The target is a helix-turn-helix domain protein: MRKASENIRAILAENIRNFRHKKNFSQEELAEKCGLHRTYIGSVERGERNVTLSTLEVLASTLGVSVPELLSKDARP

The starting antibody Fv, with each chain numbered sequentially, is: VH: QVQLVQSGAEVKKPGASVKVSCKASGYTFTYYYIHWVRQAPGQGLEWMGYIDPEDGSTKYAQNFQDRVTMTRDTSISTAYMELSRLRSDDTAVYYCARTFGPDSTTVGMAYWGQGTTVTVSS VL: DIVMSQSPSSLSASVGDRVTITCKSSQSLLFEEYGDNALAWYQQKPGKSPKLLIYWASKRKSGVPDRFSGSGSGTDFTLTISSLQPEDFATYYCQQSLKGTTFGQGTKLEIK

The two are predicted to dock like this:
């Protein structure tokens, strides 16, 4: 049986990584643009962290995408 | 494009109260803490407290705990600081400042209002 | 309450000099979740609002020149300006953000 939060965290992790790479941002650069710590970005990209919706909107805006795109299984940069 | 615009200068008599406003634009107002910091003439920066605009919760510096009230109106993206029972040594420039990152107070204050001069004199 | 002490209170220096400003806290500023220190440095010029230079003790905010660097950990922190420029004459503040917020008393850097 699959837990929804673990699945959605994995989708978010992959999408953040992919959209970050499309922008040519390092984890440090993405963190700086969002006012976050690189360790926070790393933990999100490893699927280890629940993200608040407010922080998720900031990440989406910084990456030039929408929140639904960050949470979509088939999101493409 | 993040901008904090404060209300204009105030002249008050001892014993009065002052309420300074800080209107935010260019970002989602409820996602970031707002700090209030003052600076007396020729003196350093003195932290007064912060407010979480999401739920209105506050933390005040011990020196101001019984005289300061911080509020906000999310419908107009504006934070307020009210200081009561004013004394002449409350004469200062009062700043609002937004945190650098969302949902946290640990990362510093990246965006500052222009400051509001409050003069308390007989 | 965390007390922040800066030294020196003022100093005079010439363009091109290397200067060092220190800041000591009464408690460790280590934020254990990130393994980093909740310490910031600000520059303030007369009549202007403070400007954030350094956050997390050593990270330069975007747009801040490379000559500014922050270092230190725990209770001892340093701001270094490697080669002073005319626009660097200002007052500098450290600030802890681990438990509430406390500013250091400031260091005034004047032209010699």
């Amino acid at each position: 049986m699959r837990k929804a939060s673990e699945n959605i965290r994995a989708i978010l992790a992959e999408n953040i990584r992919n959209f970050r790479h499309k922008k040519n941002f390092s984890q440090e650069e993405l963190a700086e643009k969002c006012g976050l710590h690189r360790t926070y970005i790393g933990s999100v990209e490893r699927g280890e962290r629940n993200v608040t919706l407010s922080t998720l909107e900031v990440l989406a805006s910084t990456l030039g995408v929408s929140v639904p795109e960050l949470l979509s299984k088939d999101a493409r940069p | 494009q993040v901008q904090l615009v404060q209300s204009g200068a105030e002249v008050k008599k001892p014993g009065a109260s002052v309420k300074v406003s800080c209107k935010a634009s260019g970002y989602t107002f409820t996602y970031y803490y707002i700090h209030w910091v003052r600076q007396a003439p020729g003196q350093g920066l003195e932290w007064m407290g912060y407010i979480d605009p999401e739920d209105g919760s506050t933390k005040y510096a011990q020196n101001f705990q019984d005289r300061v009230t911080m509020t906000r109106d999310t419908s107009i993206s504006t934070a307020y600081m009210e200081l009561s029972r004013l004394r002449s040594d409350d004469t200062a420039v009062y700043y609002c400042a937004r945190t650098f990152g969302p949902d946290s107070t640990t990362v510093g204050m990246a965006y500052w209002g222009q400051g509001t001069t409050v003069t308390v004199s007989s | 309450d965390i007390v922040m002490s800066q030294s020196p209170s003022s100093l005079s220096a010439s363009v091109g000099d290397r200067v060092t400003i220190t800041c000591k806290s009464s408690q460790s500023l280590l934020f254990e979740e990130y393994g980093d220190n909740a310490l910031a440095w600000y520059q303030q010029k007369p009549g202007k609002s403070p400007k954030l230079l350094i956050y997390w003790a050593s990270k330069r905010k975007s747009g801040v020149p490379d000559r500014f660097s922050g270092s230190g950990s725990g209770t001892d922190f340093t701001l270094t300006i490697s080669s002073l420029q005319p626009e660097d004459f200002a007052t500098y503040y450290c600030q802890q953000s681990l438990k509430g917020t406390t500013f250091g008393q400031g260091t005034k850097l004047e032209i010699k």

All structures and binding effects described here are computed predictions, not experimental measurements.

The first variant, heavy-chain Gly101His in CDR-H3, is predicted to be a far poorer binder than the starting design. The glycine lies in faint contact with target Cys34 and Gly35, and with histidine in its place the complex cannot be modelled reliably. The loop probably passes too close to the target to accommodate an imidazole ring. The starting design remains the current lead.

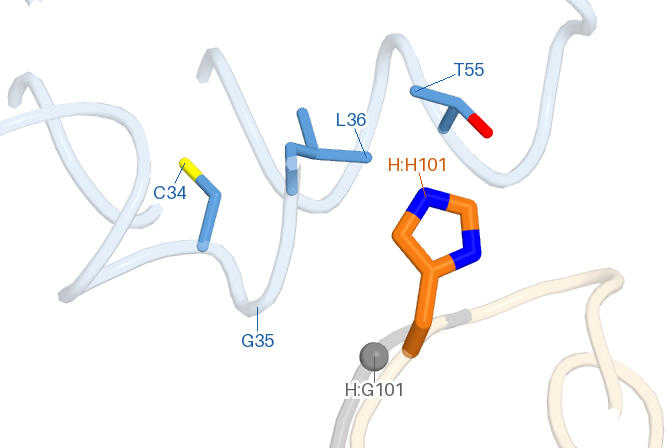
Heavy-chain Gly101His beside target Cys34, Gly35, Leu36 and Thr55, with the old side chain in gray, the new one in orange and target residues in blue. Only one of the repeated predictions is pictured each time, with dashes for its possible hydrogen bonds; the discussion ignores those that don't recur across predictions.

Heavy-chain Tyr31Asp, in CDR-H1, seems to help predicted binding and becomes the current lead. The tyrosine rests against target Ser54 and Glu57 and hydrogen-bonds to the latter. Aspartate touches both but bonds to the serine instead, despite bringing its negative charge near the glutamate. Elsewhere, heavy-chain Tyr32 gains contact with target Val58, while heavy-chain Asp103 loses hydrogen bonds to target Ser54 and Thr55. The smaller residue may let CDR-H1 settle better against this helix.

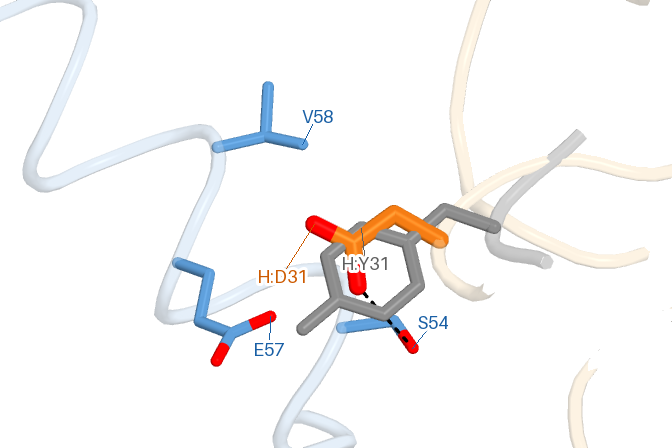
Heavy-chain Tyr31Asp with target Ser54, Glu57 and Val58.

After heavy-chain Ser104Lys in CDR-H3, the antibody is expected to bind more tightly. Neither serine nor lysine makes a lasting contact with the target, so the contacts do not explain the gain. The substitution is carried forward alongside heavy-chain Asp31.

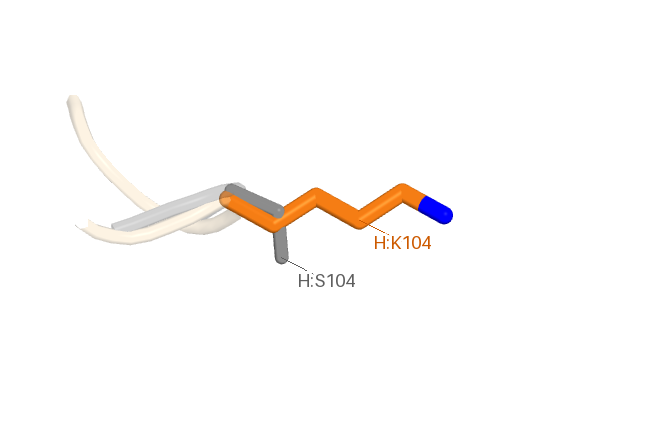
Heavy-chain Ser104Lys, with no target residue near enough to be drawn.

Where heavy-chain Thr28Arg is made in CDR-H1, predicted affinity is roughly preserved. Threonine only grazes target Glu57, whereas the longer arginine lies against it, and heavy-chain Thr106 gains a hydrogen bond to the backbone of target Gly35. These additions bring no clear benefit, and the threonine stays.

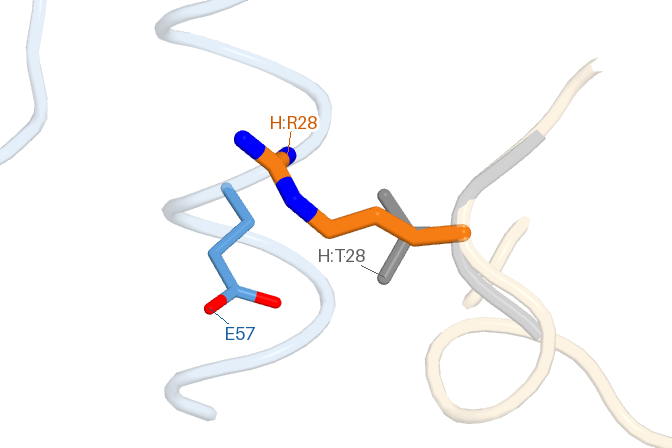
Heavy-chain Thr28Arg next to target Glu57.

Heavy-chain Pro102Val is predicted to render the antibody far less potent at binding than the current lead. This CDR-H3 proline nestles against target Leu36, Thr55 and Val58. Valine keeps the latter two contacts but loses the leucine. Hydrophobicity alone seems insufficient here, and the proline ring may both fit the patch and hold the loop in shape. Proline is retained.

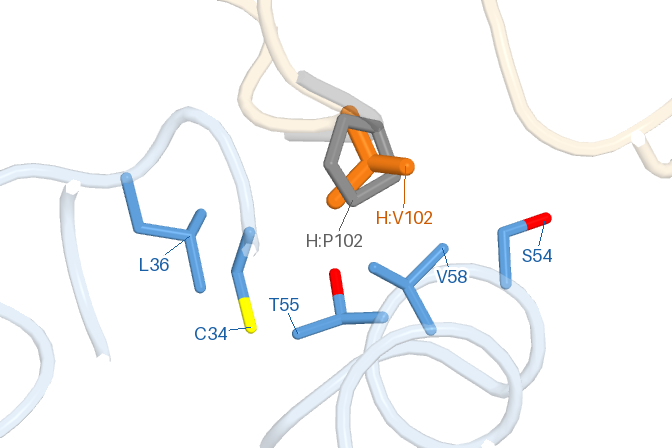
Heavy-chain Pro102Val among target Cys34, Leu36, Ser54, Thr55 and Val58.

With light-chain Lys59His in CDR-L2, the variant is modelled as about on par with the current lead. The lysine forms a salt bridge with target Glu28, which histidine replaces with a hydrogen bond. This suggests that a polar partner can serve the glutamate without a full positive charge. The substitution is not adopted.

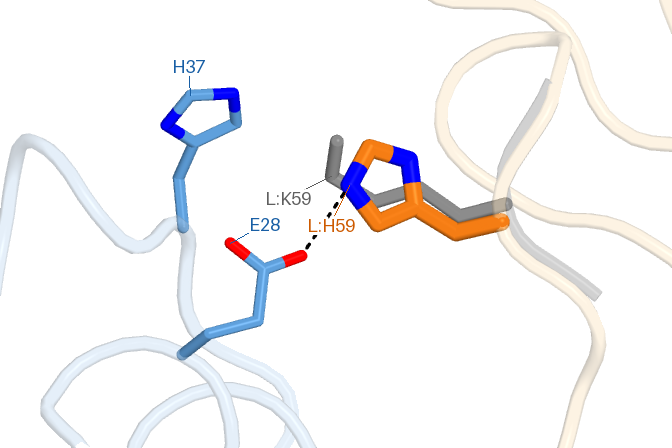
Light-chain Lys59His with target Glu28 and His37.

Heavy-chain Tyr32Phe, in CDR-H1, seems essentially neutral for predicted binding. Either ring sits against target Val58, so the tyrosine hydroxyl appears dispensable at this nonpolar contact. The current lead keeps its tyrosine.

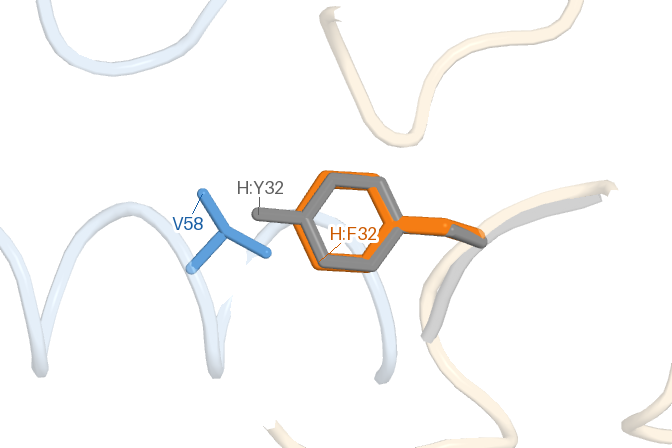
Heavy-chain Tyr32Phe beside target Val58.

After heavy-chain Asp31Tyr, which restores the starting residue, the antibody is expected to bind much more loosely. The aspartate hydrogen-bonds to target Ser54 and also touches target Glu57 and Val58. Tyrosine moves the hydrogen bond back to the glutamate and no longer touches the valine. Heavy-chain Tyr32 also loses target Val58, and heavy-chain Pro102 loses target Leu36, suggesting that the bulky ring unseats neighbouring hydrophobic contacts. Aspartate is kept.

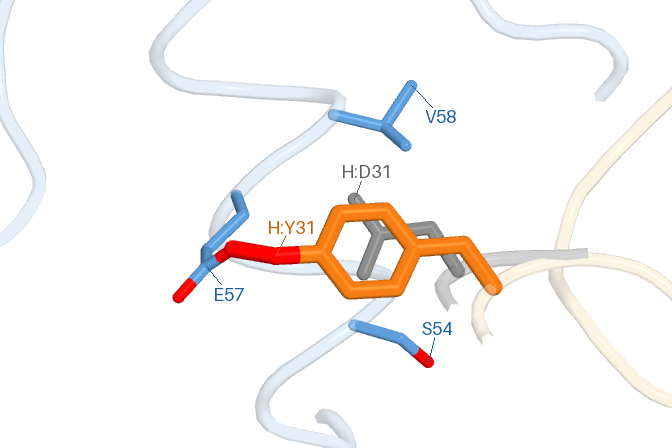
Heavy-chain Asp31Tyr with target Ser54, Glu57 and Val58.

Where light-chain Tyr34Thr is made in CDR-L1, computed affinity falls steeply. The tyrosine spreads across target His37, Thr39 and Tyr40, where a loop meets a helix, and the threonine variant yields no dependable binding geometry. A short, branched side chain probably cannot cover the surface that the aromatic ring does. The variant is set aside.

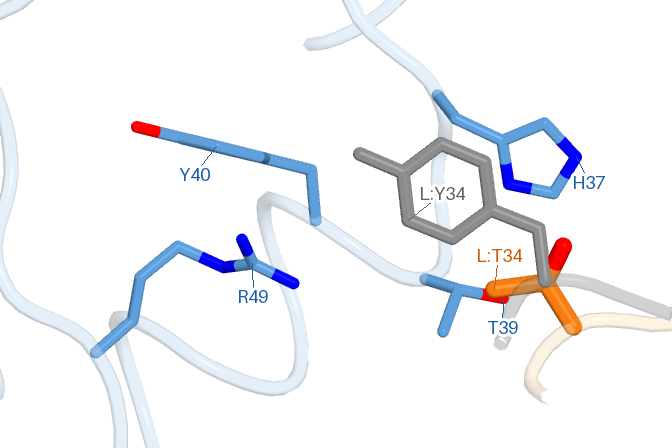
Light-chain Tyr34Thr, overlaid on the earlier design's pose, with target His37, Thr39, Tyr40 and Arg49.

Light-chain Asp36Asn, also in CDR-L1, is predicted to make the antibody a much less potent binder. The aspartate lies against target His37 and hydrogen-bonds to it, while the asparagine variant cannot be placed on the target with confidence. Because the two side chains are nearly the same size, the likely requirement is the carboxylate, through its charge or its ability to accept a hydrogen bond at either oxygen. The current lead is unchanged.

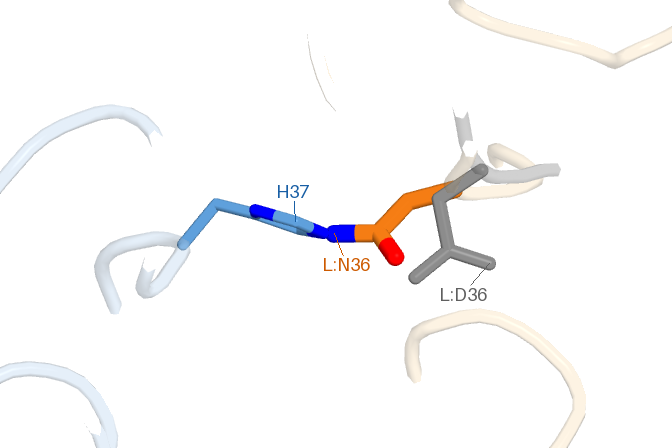
Light-chain Asp36Asn, superposed on the earlier design's pose, beside target His37.

The variant carrying light-chain Tyr55Asp, a framework substitution, is modelled as a far poorer binder than the current lead. Tyrosine only brushes target Glu32, and aspartate makes no persistent contact. So small a change in contacts hardly explains the result, although a new negative charge near the glutamate may be unfavorable. The substitution is dropped.

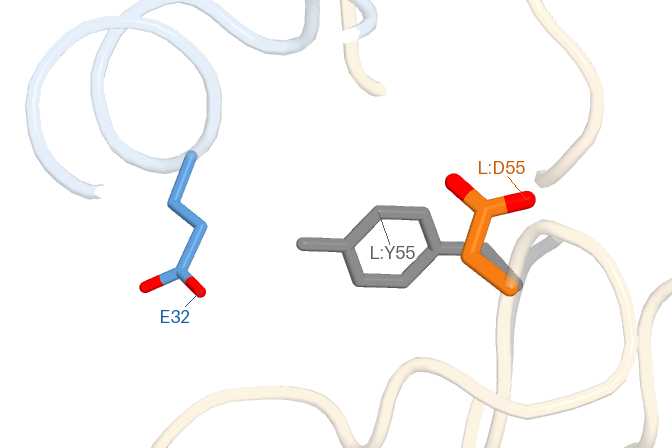
Light-chain Tyr55Asp near target Glu32.

Heavy-chain Thr28Lys appears to leave predicted binding about where it is. In place of threonine's glancing contact, lysine lies along target Glu57 and forms a salt bridge with it. As with arginine, reaching this glutamate brings no clear gain, perhaps because desolvating and ordering a long side chain offsets the attraction. Threonine again stays.

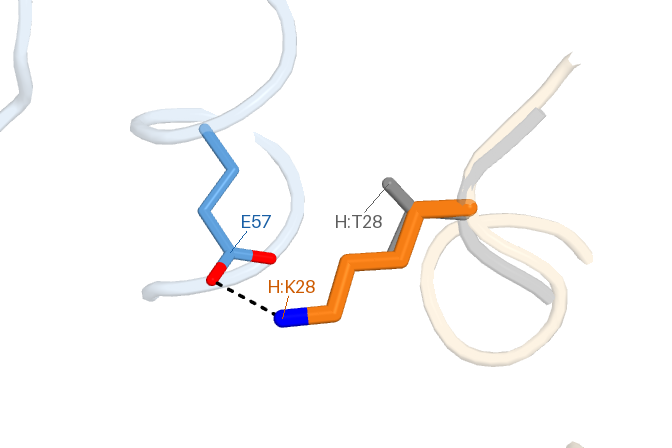
Heavy-chain Thr28Lys next to target Glu57.

After heavy-chain Asp103Glu, light-chain Phe31Tyr and light-chain Tyr55Asn are made together, the antibody is expected to bind more tightly, and all three enter the current lead. In CDR-H3, the aspartate simply rests against target Tyr40. The longer glutamate keeps that contact, reaches target Leu36, and hydrogen-bonds to target Tyr40 and Thr55. Light-chain position 31, in CDR-L1, has no stable contact before or after, and light-chain Asn55 gives up the tyrosine's marginal contact with target Glu32. That target glutamate now meets heavy-chain Phe100 and forms a salt bridge with light-chain Lys61. This variant alone cannot apportion the credit among its substitutions.

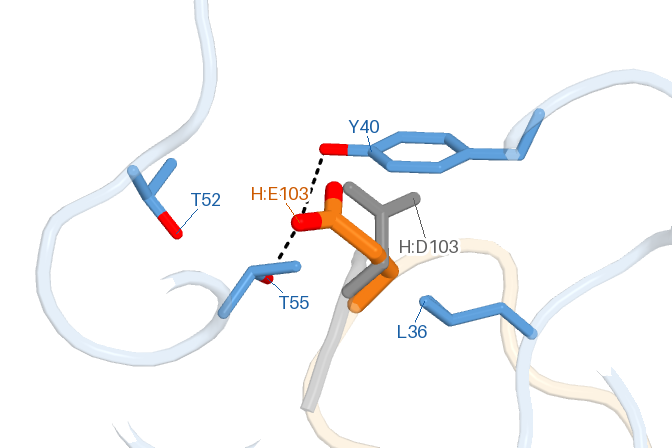
Heavy-chain Asp103Glu with target Leu36, Tyr40, Thr52 and Thr55.

Where heavy-chain Glu103Asp is made on its own, predicted affinity slips. Aspartate still touches target Tyr40 but loses the hydrogen bonds to target Tyr40 and Thr55 and the contact with target Leu36. Since both light-chain substitutions remain, this reversal isolates a contribution from the glutamate, most plausibly the reach of its extra methylene group. Glutamate is retained.

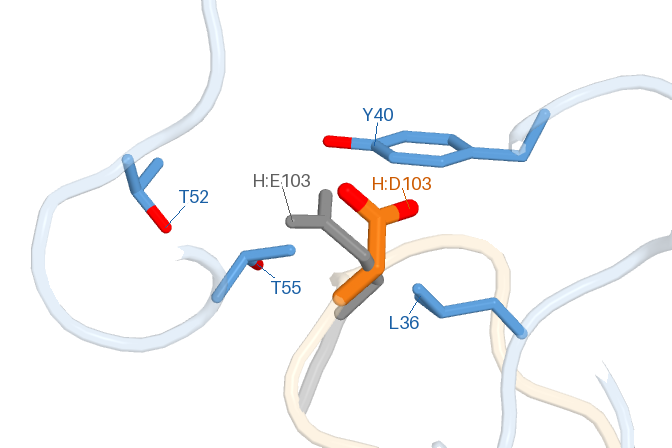
Heavy-chain Glu103Asp with target Leu36, Tyr40, Thr52 and Thr55.

Light-chain Trp56Leu, in CDR-L2, is computed to leave the antibody far less potent at binding than the current lead. The tryptophan lies against target His37, and with leucine no trustworthy arrangement of the complex emerges. The broad, flat indole probably offers the histidine a surface that a smaller aliphatic group cannot supply. Tryptophan stays.

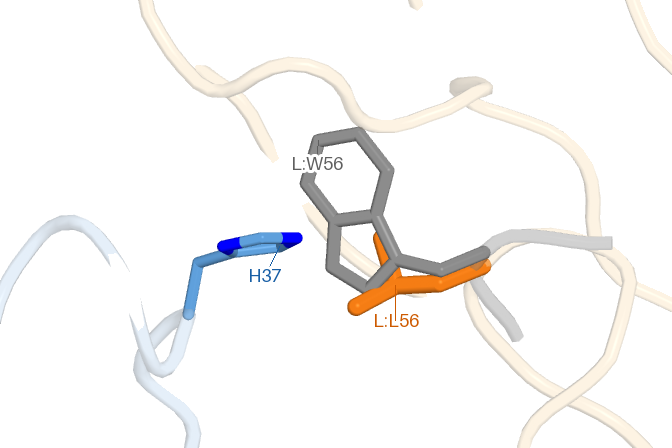
Light-chain Trp56Leu, overlaid on the earlier design's pose, beside target His37.

With heavy-chain Glu103Ala, the variant is predicted to be a much poorer binder than the current lead. Alanine maintains none of the glutamate's contacts with target Leu36, Tyr40 and Thr55. Heavy-chain Asp31 also loses its hydrogen bond to target Ser54 and its contact with target Val58, and the salt bridge from light-chain Lys61 to target Glu32 disappears. Light-chain Tyr34 gains contact with target Tyr40, and light-chain Ser62 gains a backbone hydrogen bond with target Glu32, but these do not compensate. Heavy-chain Glu103 may therefore help position the wider interface, and it is kept.

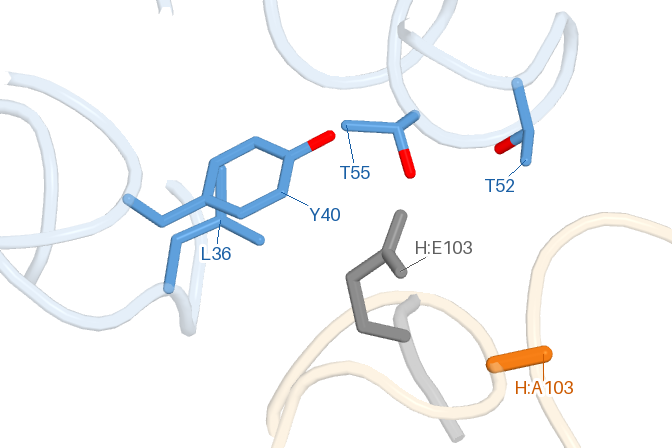
Heavy-chain Glu103Ala with target Leu36, Tyr40, Thr52 and Thr55.

Heavy-chain Asp31Gln seems to hurt predicted binding. Glutamine removes the like-charge pairing with target Glu57 and hydrogen-bonds to that residue. However, it loses contact with target Val58 and touches target Ser54 without bonding to it. Together with the tyrosine results, this suggests that a short side chain bonded to the serine matters more than relief of the repulsion. Aspartate remains.

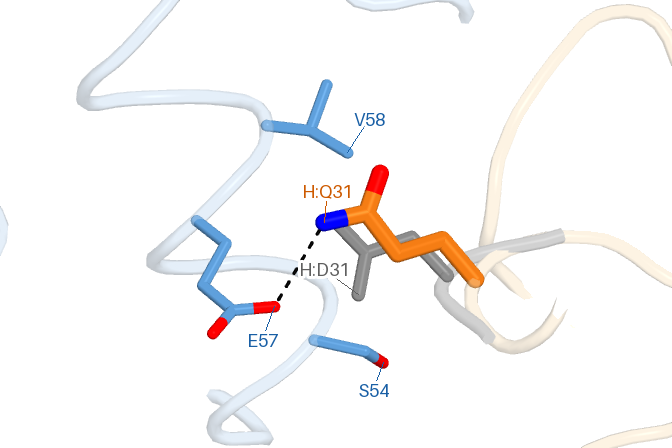
Heavy-chain Asp31Gln with target Ser54, Glu57 and Val58.

After heavy-chain Phe100Ser in CDR-H3, the antibody is expected to bind more loosely. The phenyl ring covers target Glu32 and Gly35, whereas serine only skims target Cys34 and Gly35. Glycine leaves the target backbone accessible, and a large ring probably fits against it better than a small polar group does. The substitution is not carried forward.

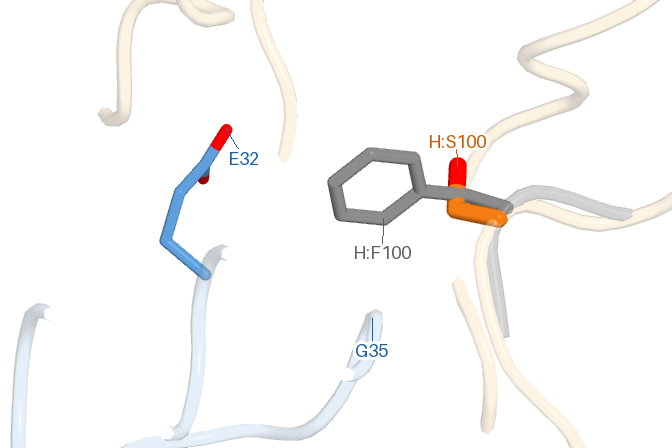
Heavy-chain Phe100Ser with target Glu32 and Gly35.

The best design overall carries heavy-chain Tyr31Asp, Asp103Glu and Ser104Lys with light-chain Phe31Tyr and Tyr55Asn. It is predicted to bind far better than the starting design, although confidence in its modelled interface is moderate.

Its sequence is: VH: QVQLVQSGAEVKKPGASVKVSCKASGYTFTDYYIHWVRQAPGQGLEWMGYIDPEDGSTKYAQNFQDRVTMTRDTSISTAYMELSRLRSDDTAVYYCARTFGPEKTTVGMAYWGQGTTVTVSS VL: DIVMSQSPSSLSASVGDRVTITCKSSQSLLYEEYGDNALAWYQQKPGKSPKLLINWASKRKSGVPDRFSGSGSGTDFTLTISSLQPEDFATYYCQQSLKGTTFGQGTKLEIK

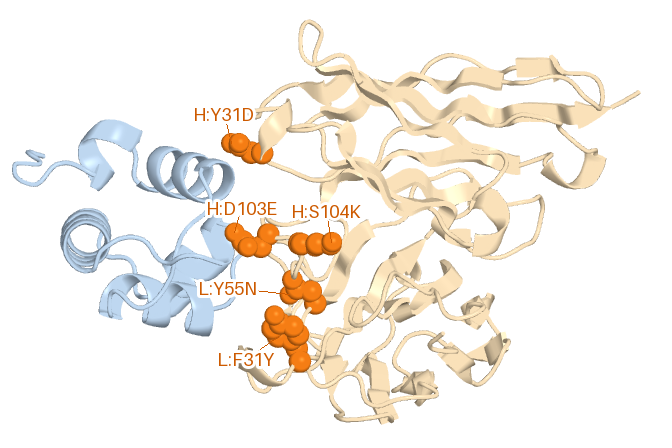
The final complex, with the target in pale blue, the antibody in pale orange and side chains that differ from the start as orange spheres.

The predictions favor a binder that closely surrounds the target loop from Gly35 to His37 and engages the nearby helices. Target His37 is best served by the aromatic rings of light-chain Tyr34 and Trp56 and the carboxylate of light-chain Asp36. In heavy-chain CDR-H3, the preferences are a large ring at 100, glycine at 101, proline at 102 against target Leu36 and Val58, and a glutamate at 103 long enough to bond to target Tyr40 and Thr55. Heavy-chain position 31 does best with a compact aspartate bonded to target Ser54, and heavy-chain Lys104 is favored for reasons the contacts do not reveal.

Light-chain Glu33, Lys59 and Lys61 form modelled salt bridges with target Arg49, Glu28 and Glu32, respectively. Of these, only light-chain position 59 is tested, and histidine serves about as well there. Phenylalanine at heavy-chain position 32 and basic residues at heavy-chain position 28 likewise change little. The predictions argue against shrinking the aromatic residues around the target loop, neutralizing light-chain Asp36, placing aspartate at light-chain position 55, adding bulk at heavy-chain position 31 or 101, exchanging heavy-chain Pro102 for valine, and shortening heavy-chain Glu103.